Designing a minibinder against a PsbP C-terminal domain-containing protein

The target was a PsbP C-terminal domain-containing protein from a Thermoleophilaceae bacterium.

Target sequence: MSAPSRIATTLAVLALLPAGCGDESTERKAAPEPEPERADRPAKPPPGWRTVRNSAAGFTVAAPRAWTAATKRSRTIIRSDDRLVAVSISADRTAPGRELTPARYARRTVRTLPSFAGRVDGRISRVKGSPYDSAVIDAIGTVSPSSLSQQISVAVFRRPGRVTYGALVFRNAGVKPRFNQRTLNRMLRSFRAQPPRAR

Starting binder sequence: MTAEELIEEIDEVLEFLFNEEELEKANKVLEKFRPKFEKAAEESGEALKEAFKEFLDELREEVGDDDLEFEDNFLGF

Co-folded model of the target and the binder:
């Protein structure tokens, strides 16, 4: 009985980037002048914390120094040092990300979790202390390919007309309700938008 | 850490990081590197780290993401 706990995480289908046909707009429009996305100053991390940055996706967030990250252009995954928590953060600059309210975006996110089976809390809350228009939906259930029930939180942060960022929080199966919630709340509160780096 | 444990951890993380198209490419690279991980695990932790760095280089090229990075200890080493 030594099945060490893996990250009980599942493929995040919502990492879909816009695959739109964009060649037409680059040639026809001599760059209409939308203002560049502005950089919000990264939150000052508390003692024992550090700033985690994804320049390509355009964000920063503070995390405990002992937590580790894997980063690709579209997203960053942050894991707790005990591996019982994973946080996946990405940006959506497609039409849904530009147009949906945080609450609608969060519901859409939960609805598109891969083969989700479980319960979704009908209550939508906000990220208290965040400077962004935000929403949080909690759920508990299984997400393919894992058969183990997890606590899932979907937090989203919006810049109207520009982008919605999504932070998917997964807590390993078997942890107590709201495990590590104080740390997660502080992490989410520290989220700041940055302009995305061009490819 | 055994090669099987490493490969299972990598497989789980790839599923979390990548969309379906990227994951198909990533799984091909993982299968190519499975024998290297198995051999490296029998040799040393340093051999595993080196094999993982080679794996990551090829993974970046195959999925087309030059920004792909894993911090030290993300996978336990």
């Amino acid at each position: 009985m030594s099945a060490p706990s893996r990250i009980a995480t599942t493929l995040a289908v919502l990492a879909l980037l816009p695959a739109g046909c964009g060649d037409e707009s680059t040639e026809r429009k001599a760059a209409p002048e939308p203002e560049p996305e502005r950089a919000d100053r990264p939150a000052k991390p508390p003692p024992g914390w550090r700033t985690v940055r994804n320049s390509a996706a355009g964000f920063t967030v503070a995390a405990p120094r002992a937590w580790t990250a894997a980063t690709k252009r579209s997203r960053t995954i942050i894991r707790s040092d005990d591996r019982l928590v994973a946080v996946s953060i990405s940006a959506d600059r497609t039409a849904p990300g530009r147009e949906l309210t945080p609450a609608r975006y969060a519901r859409r996110t939960v609805r598109t979790l891969p083969s989700f089976a479980g319960r979704v809390d009908g209550r939508i809350s906000r990220v208290k202390g965040s400077p962004y228009d935000s929403a949080v939906i909690d759920a508990i259930g299984t997400v393919s390919p894992s058969s183990l029930s997890q606590q899932i939180s979907v937090a989203v942060f919006r810049r109207p007309g520009r982008v919605t960022y999504g932070a998917l929080v997964f807590r390993n199966a078997g942890v107590k309700p709201r495990f590590n919630q104080r740390t997660l709340n502080r992490m989410l509160r520290s989220f700041r938008a940055q302009p995305p780096r061009a490819r | 850490m055994t090669a099987e444990e490493l490969i299972e951890e990598i497989d789980e993380v790839l599923e979390f990081l990548f969309n379906e198209e990227e994951l198909e490419k990533a799984n091909k690279v993982l299968e190519k590197f499975r024998p290297k991980f198995e051999k490296a695990a029998e040799e040393s932790g340093e051999a595993l780290k080196e094999a993982f760095k080679e794996f990551l280089d090829e993974l970046r090229e195959e999925v087309g993401d030059d920004d792909l990075e894993f911090e030290d200890n993300f996978l336990g080493f």

All structures and binding effects described here were predicted by computation, not measured.

The first candidate carried L68→V and E71→D in a binder loop and was predicted to improve binding. V68 rested against target K72, which leucine had only grazed. D71 kept the salt bridge to target R50 and the backbone hydrogen bonding with A69, and added contact with T68. The pose shifted as well, so neither shorter side chain could take sole credit. This candidate became the incumbent, the best design so far and the basis for further mutations.

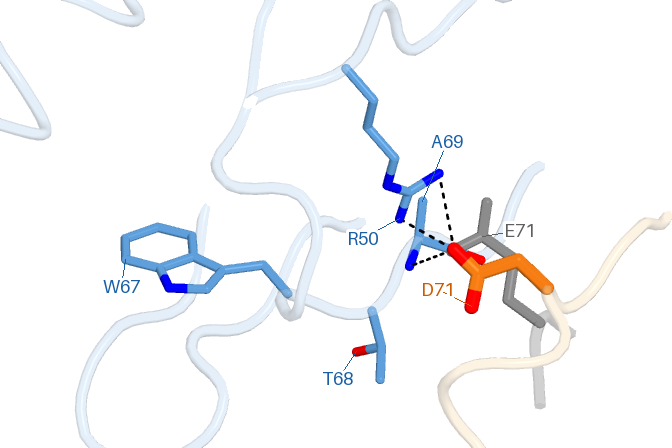
Binder E71→D beside target R50, W67, T68 and A69, with the old side chain gray, the new one orange and target residues blue. Here and below, any dashes link polar atoms that lie close in one sampled model; the discussion ignores those that don't recur across predictions.

Combining V13→Y in helix 1 with V68→N was predicted to impair binding severely. V13 had lain at the fringe of target A70 and R79, and V68 against K72. Tyrosine may have been too bulky, or asparagine too polar, but no reliable pose emerged to distinguish these possibilities.

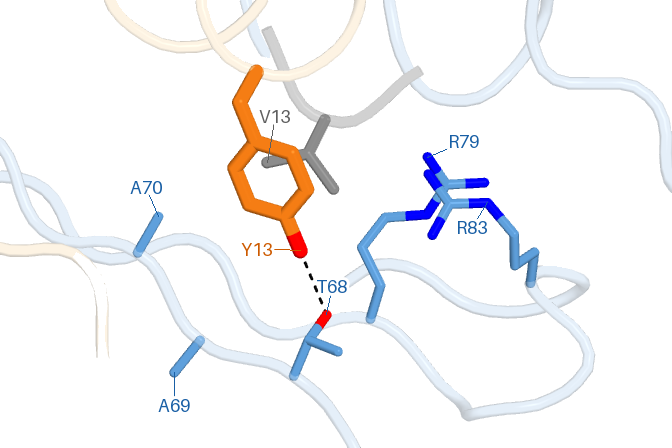
Binder V13→Y near target A70, R79 and R83.

F74→L in helix 4, paired with F77→D at the C-terminus, was predicted to impair binding greatly. The F74 ring had covered target T68 and A70, whereas leucine only brushed T68 in a shifted pose. Neither residue at position 77 made lasting contact, which suggested that the lost ring mattered.

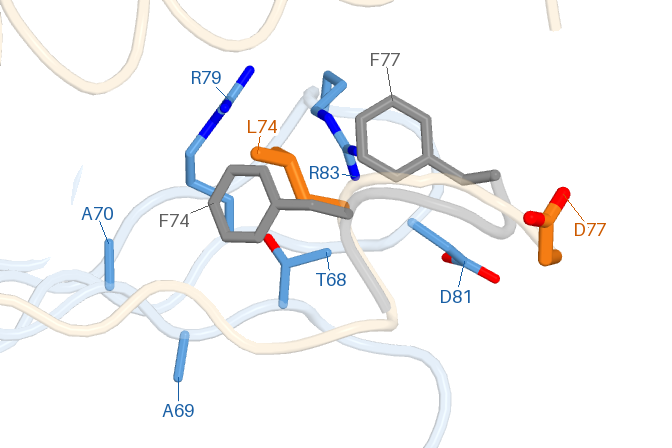
Binder F74→L and F77→D near target T68, A70, D81 and R83.

The next candidate introduced E15→S, E69→N and N73→I, which were predicted to impair binding sharply. Binder position 15 still had no stable contact, and position 69 kept its backbone hydrogen bond with target T71. In helix 4, however, N73 had hydrogen-bonded to the backbone of target R65 and W67. Isoleucine has no polar side-chain group to do this, and it merely grazed A69 in a different pose.

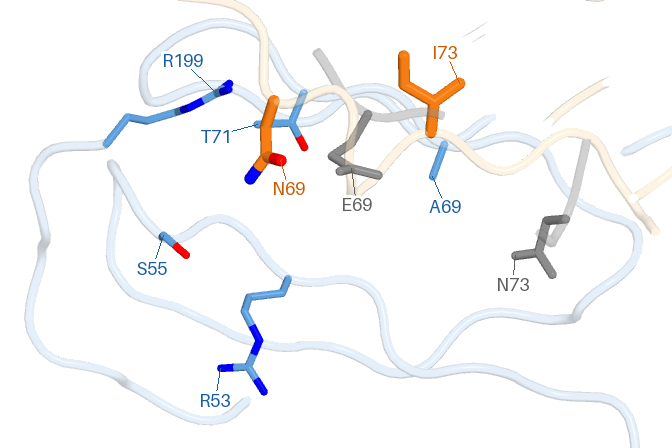
Binder N73→I and E69→N near target A69 and T71, with the old binder laid onto the new pose.

With F16→W in helix 1 and F70→Y in the loop, the candidate was predicted to impair binding substantially. Tryptophan kept contact with target I77 and A86, reached L11 and S88, and formed a backbone hydrogen bond to R75. Tyrosine still lay against target A70. Elsewhere, binder D65 gained salt bridges but lost a hydrogen bond, D67 lost target R197, and F74 lost T68. These mixed changes did not clearly explain so large a decline.

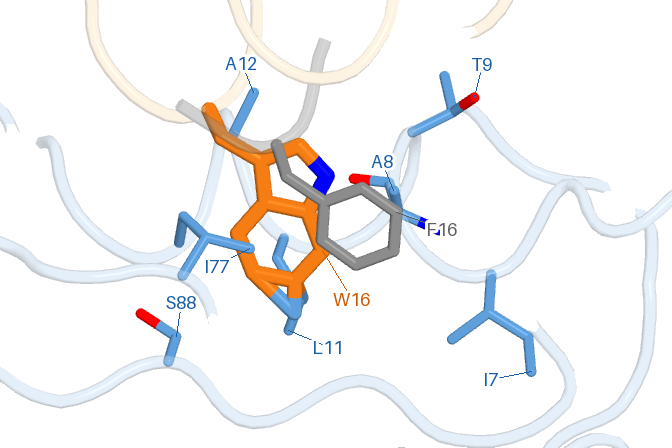
Binder F16→W among target L11, I77 and S88.

E9→N and N73→D together were predicted to impair binding drastically, and no dependable pose was found. In helix 1, binder E9 had formed salt bridges with target R79 and R83, which neutral asparagine cannot do. Aspartate at position 73 lacked the amide that donates hydrogen bonds to backbone carbonyls. Either loss could have been responsible.

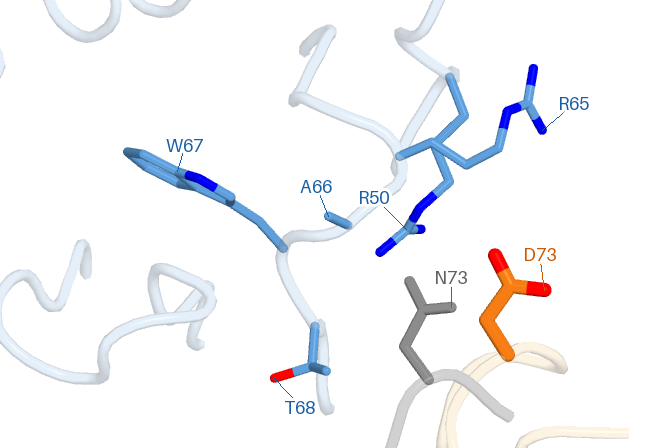
Binder N73→D beside target R65, A66, W67 and T68.

The pair L17→R and E69→D was predicted to impair binding heavily, again without a credible pose. At the end of helix 1, L17 had nestled among target A70, T71, K72, R75 and I77. Arginine would bring a long, positive side chain close to basic residues. Binder E69 had bonded to target T71 through its backbone, making it the less likely cause.

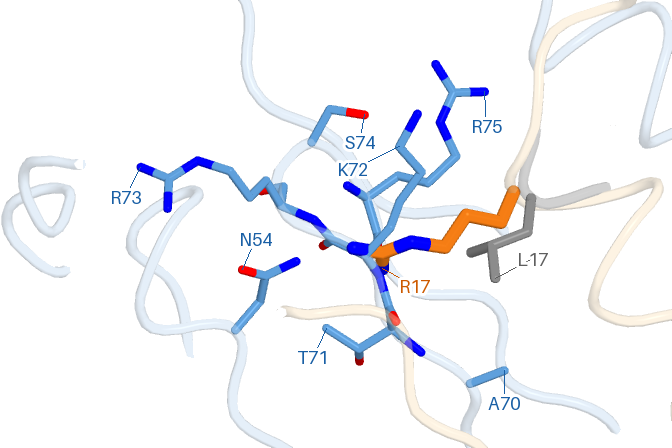
Binder L17→R near target A70, K72 and R75, with the variant laid onto the earlier pose.

A candidate bearing E15→F and F74→V was predicted to impair binding. Phenylalanine gave position 15 new contacts with target T10, L11 and P145. Valine at position 74 kept target T68 but no longer reached A70, and neighboring binder N73 lost A66. The gain on helix 1 apparently did not offset the weaker fit of helix 4.

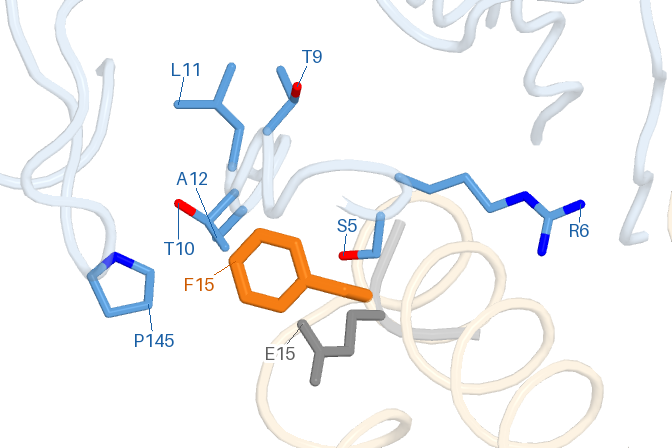
Binder E15→F near target T10, L11 and P145.

E15→K with N19→E was predicted to improve binding. K15 only skimmed target T10 and L11. In the loop after helix 1, N19 had made glancing contact with target L16, whereas E19 formed a salt bridge with R75. That charge pairing was a plausible source of the gain, although it was not tested alone. Both mutations passed into the new incumbent.

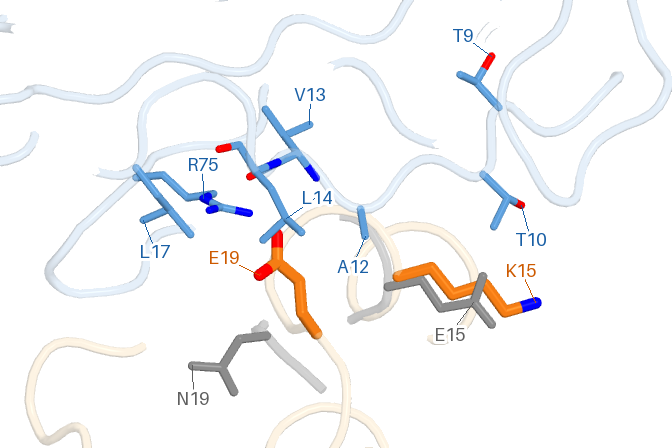
Binder N19→E and E15→K near target T10 and R75.

Introducing E9→W and L17→V was predicted to impair binding profoundly and left no trustworthy pose. Tryptophan removed the charge that had paired with target R79 and R83. Valine remained hydrophobic but was perhaps too short to span the surface from target A70 to I77 as leucine had.

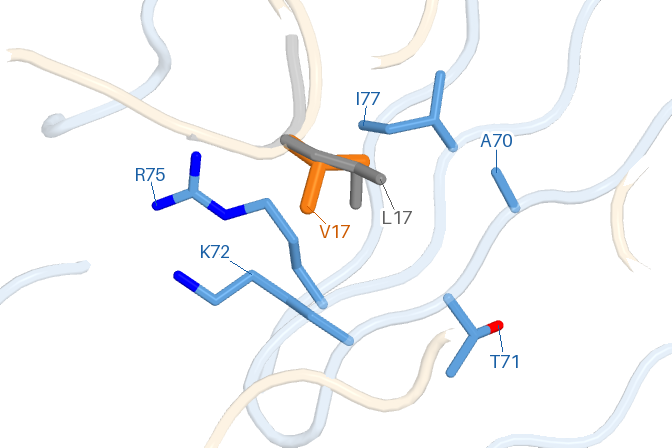
Binder L17→V near target A70, K72 and I77, with the variant laid onto the earlier pose.

The combination of F16→M, D57→E and F77→L was predicted to improve binding. Flexible M16 retained target I77 and A86 and the backbone hydrogen bond to R75, while exchanging contacts with T9 and F170 for one with R79. L77 settled against target T68, D81 and R83, where phenylalanine had found no lasting hold. Position 57, in helix 3, made no stable contact before or after. The aliphatic side chains may have fitted better than the rings, and the candidate became the incumbent with all three mutations.

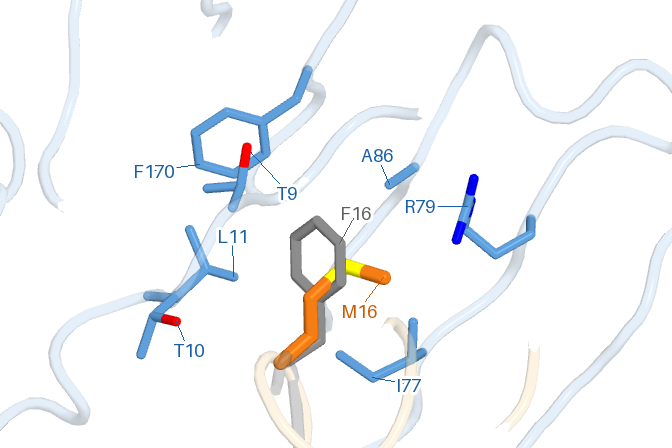
Binder F16→M among target I77, R79, A86 and F170.

E9→D, E19→K and F74→M were jointly predicted to impair binding. D9 preserved the salt bridges to target R79 and R83. Binder E19 no longer had a stable contact in the incumbent, and lysine made none either. M74 touched target T68 but lost A70, as leucine and valine had, again suggesting a need for the ring. Binder D71 and N73 also lost contacts nearby.

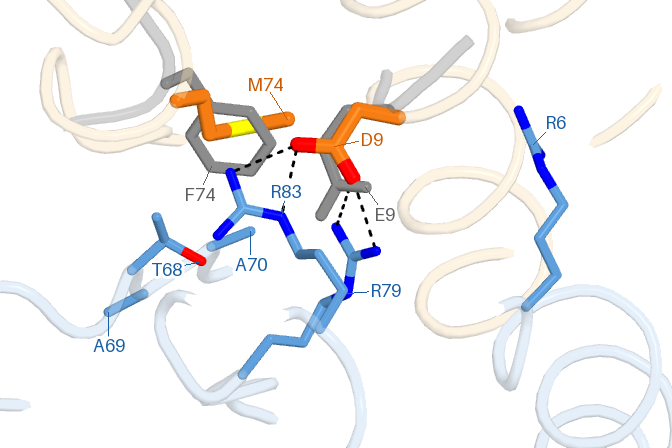
Binder E9→D and F74→M near target T68, A70, R79 and R83.

The candidate with E8→D and N73→D was predicted to impair binding markedly. In helix 1, position 8 gave up only a faint contact with target R6. D73 lost the hydrogen bonds to the backbone of target R65 and W67 and scarcely reached T68. Because aspartate is nearly the same shape as asparagine, the result pointed to the amide's hydrogen bonding as the important feature.

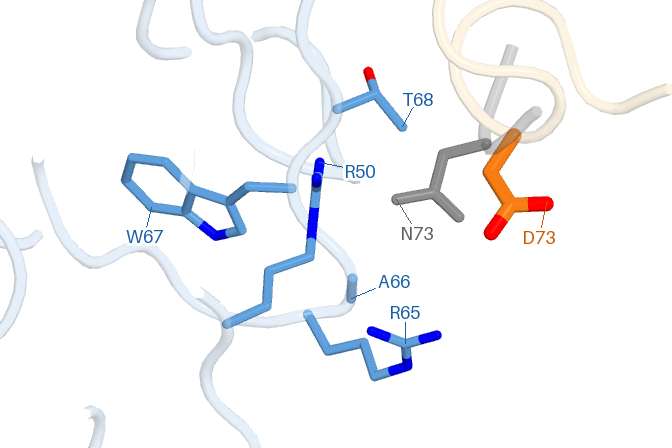
Binder N73→D near target R50, R65, W67 and T68.

E12→D, made alongside L17→Y, was predicted to impair binding severely, and no convincing pose was obtained. Shortening E12 in helix 1 may have disturbed its salt bridge with target R79. However, arginine, valine and now tyrosine at position 17 had all accompanied loss of a reliable pose, suggesting a site closely matched to leucine.

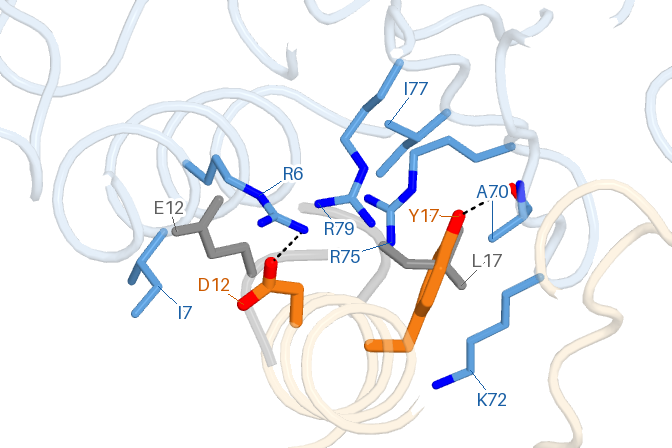
Binder L17→Y and E12→D near target K72, R75, I77 and R79.

E12→N and D66→E were predicted to leave binding essentially unchanged. N12 lost the salt bridge to target R79, and E66 in the loop lost the one to R199. These charge pairs therefore seemed dispensable, and the incumbent was retained.

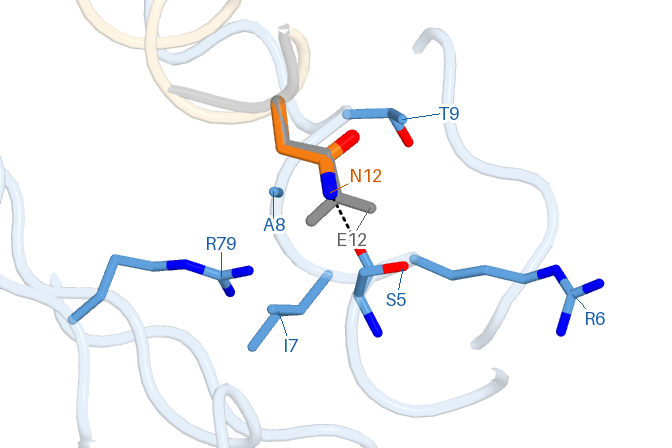
Binder E12→N near target S5 and R79.

The best design overall carried E15→K, F16→M, N19→E, D57→E, L68→V, E71→D and F77→L. It was predicted to bind far better than the starting binder, with a confidently modelled interface.

Final binder sequence: MTAEELIEEIDEVLKMLFEEEELEKANKVLEKFRPKFEKAAEESGEALKEAFKEFLEELREEVGDDDVEFDDNFLGL

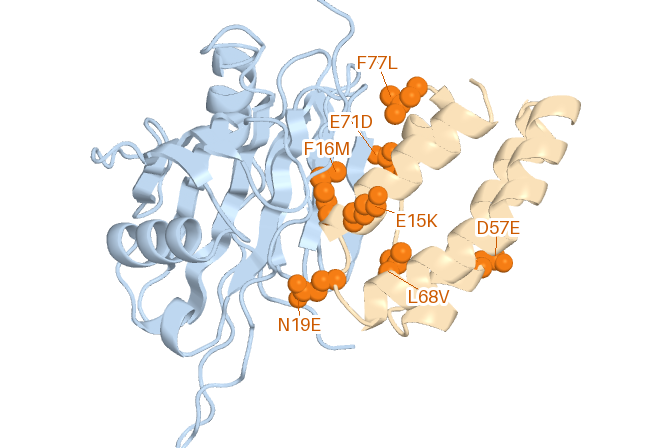
The final complex, with the target pale blue, the binder pale orange and side chains that differ from the start as orange spheres.

For this target, the predictions favored hydrophobic side chains of the right size against its strands. These were leucine at binder position 17 across target A70 to I77, methionine at 16 against I77 and A86, and phenylalanine at 74 over T68 and A70. Valine at 68 and leucine at 77 supplied further contact. Among polar features, the predictions favored asparagine at 73 for bonding to the target backbone, and a loop whose positions 69 and 71 paired backbone to backbone with target T71 and A69.

Acidic binder residues complemented the basic surface, with position 9 facing target R79 and R83, 22 facing K72, 67 facing R73 and R197, and 71 facing R50. The salt bridges at binder positions 12 and 66 appeared less important. Although mutations were always tested in combination, the predictions argued against replacing L17 or N73, removing the ring at 74, neutralizing position 9, or adding aromatic bulk at 13 or 16.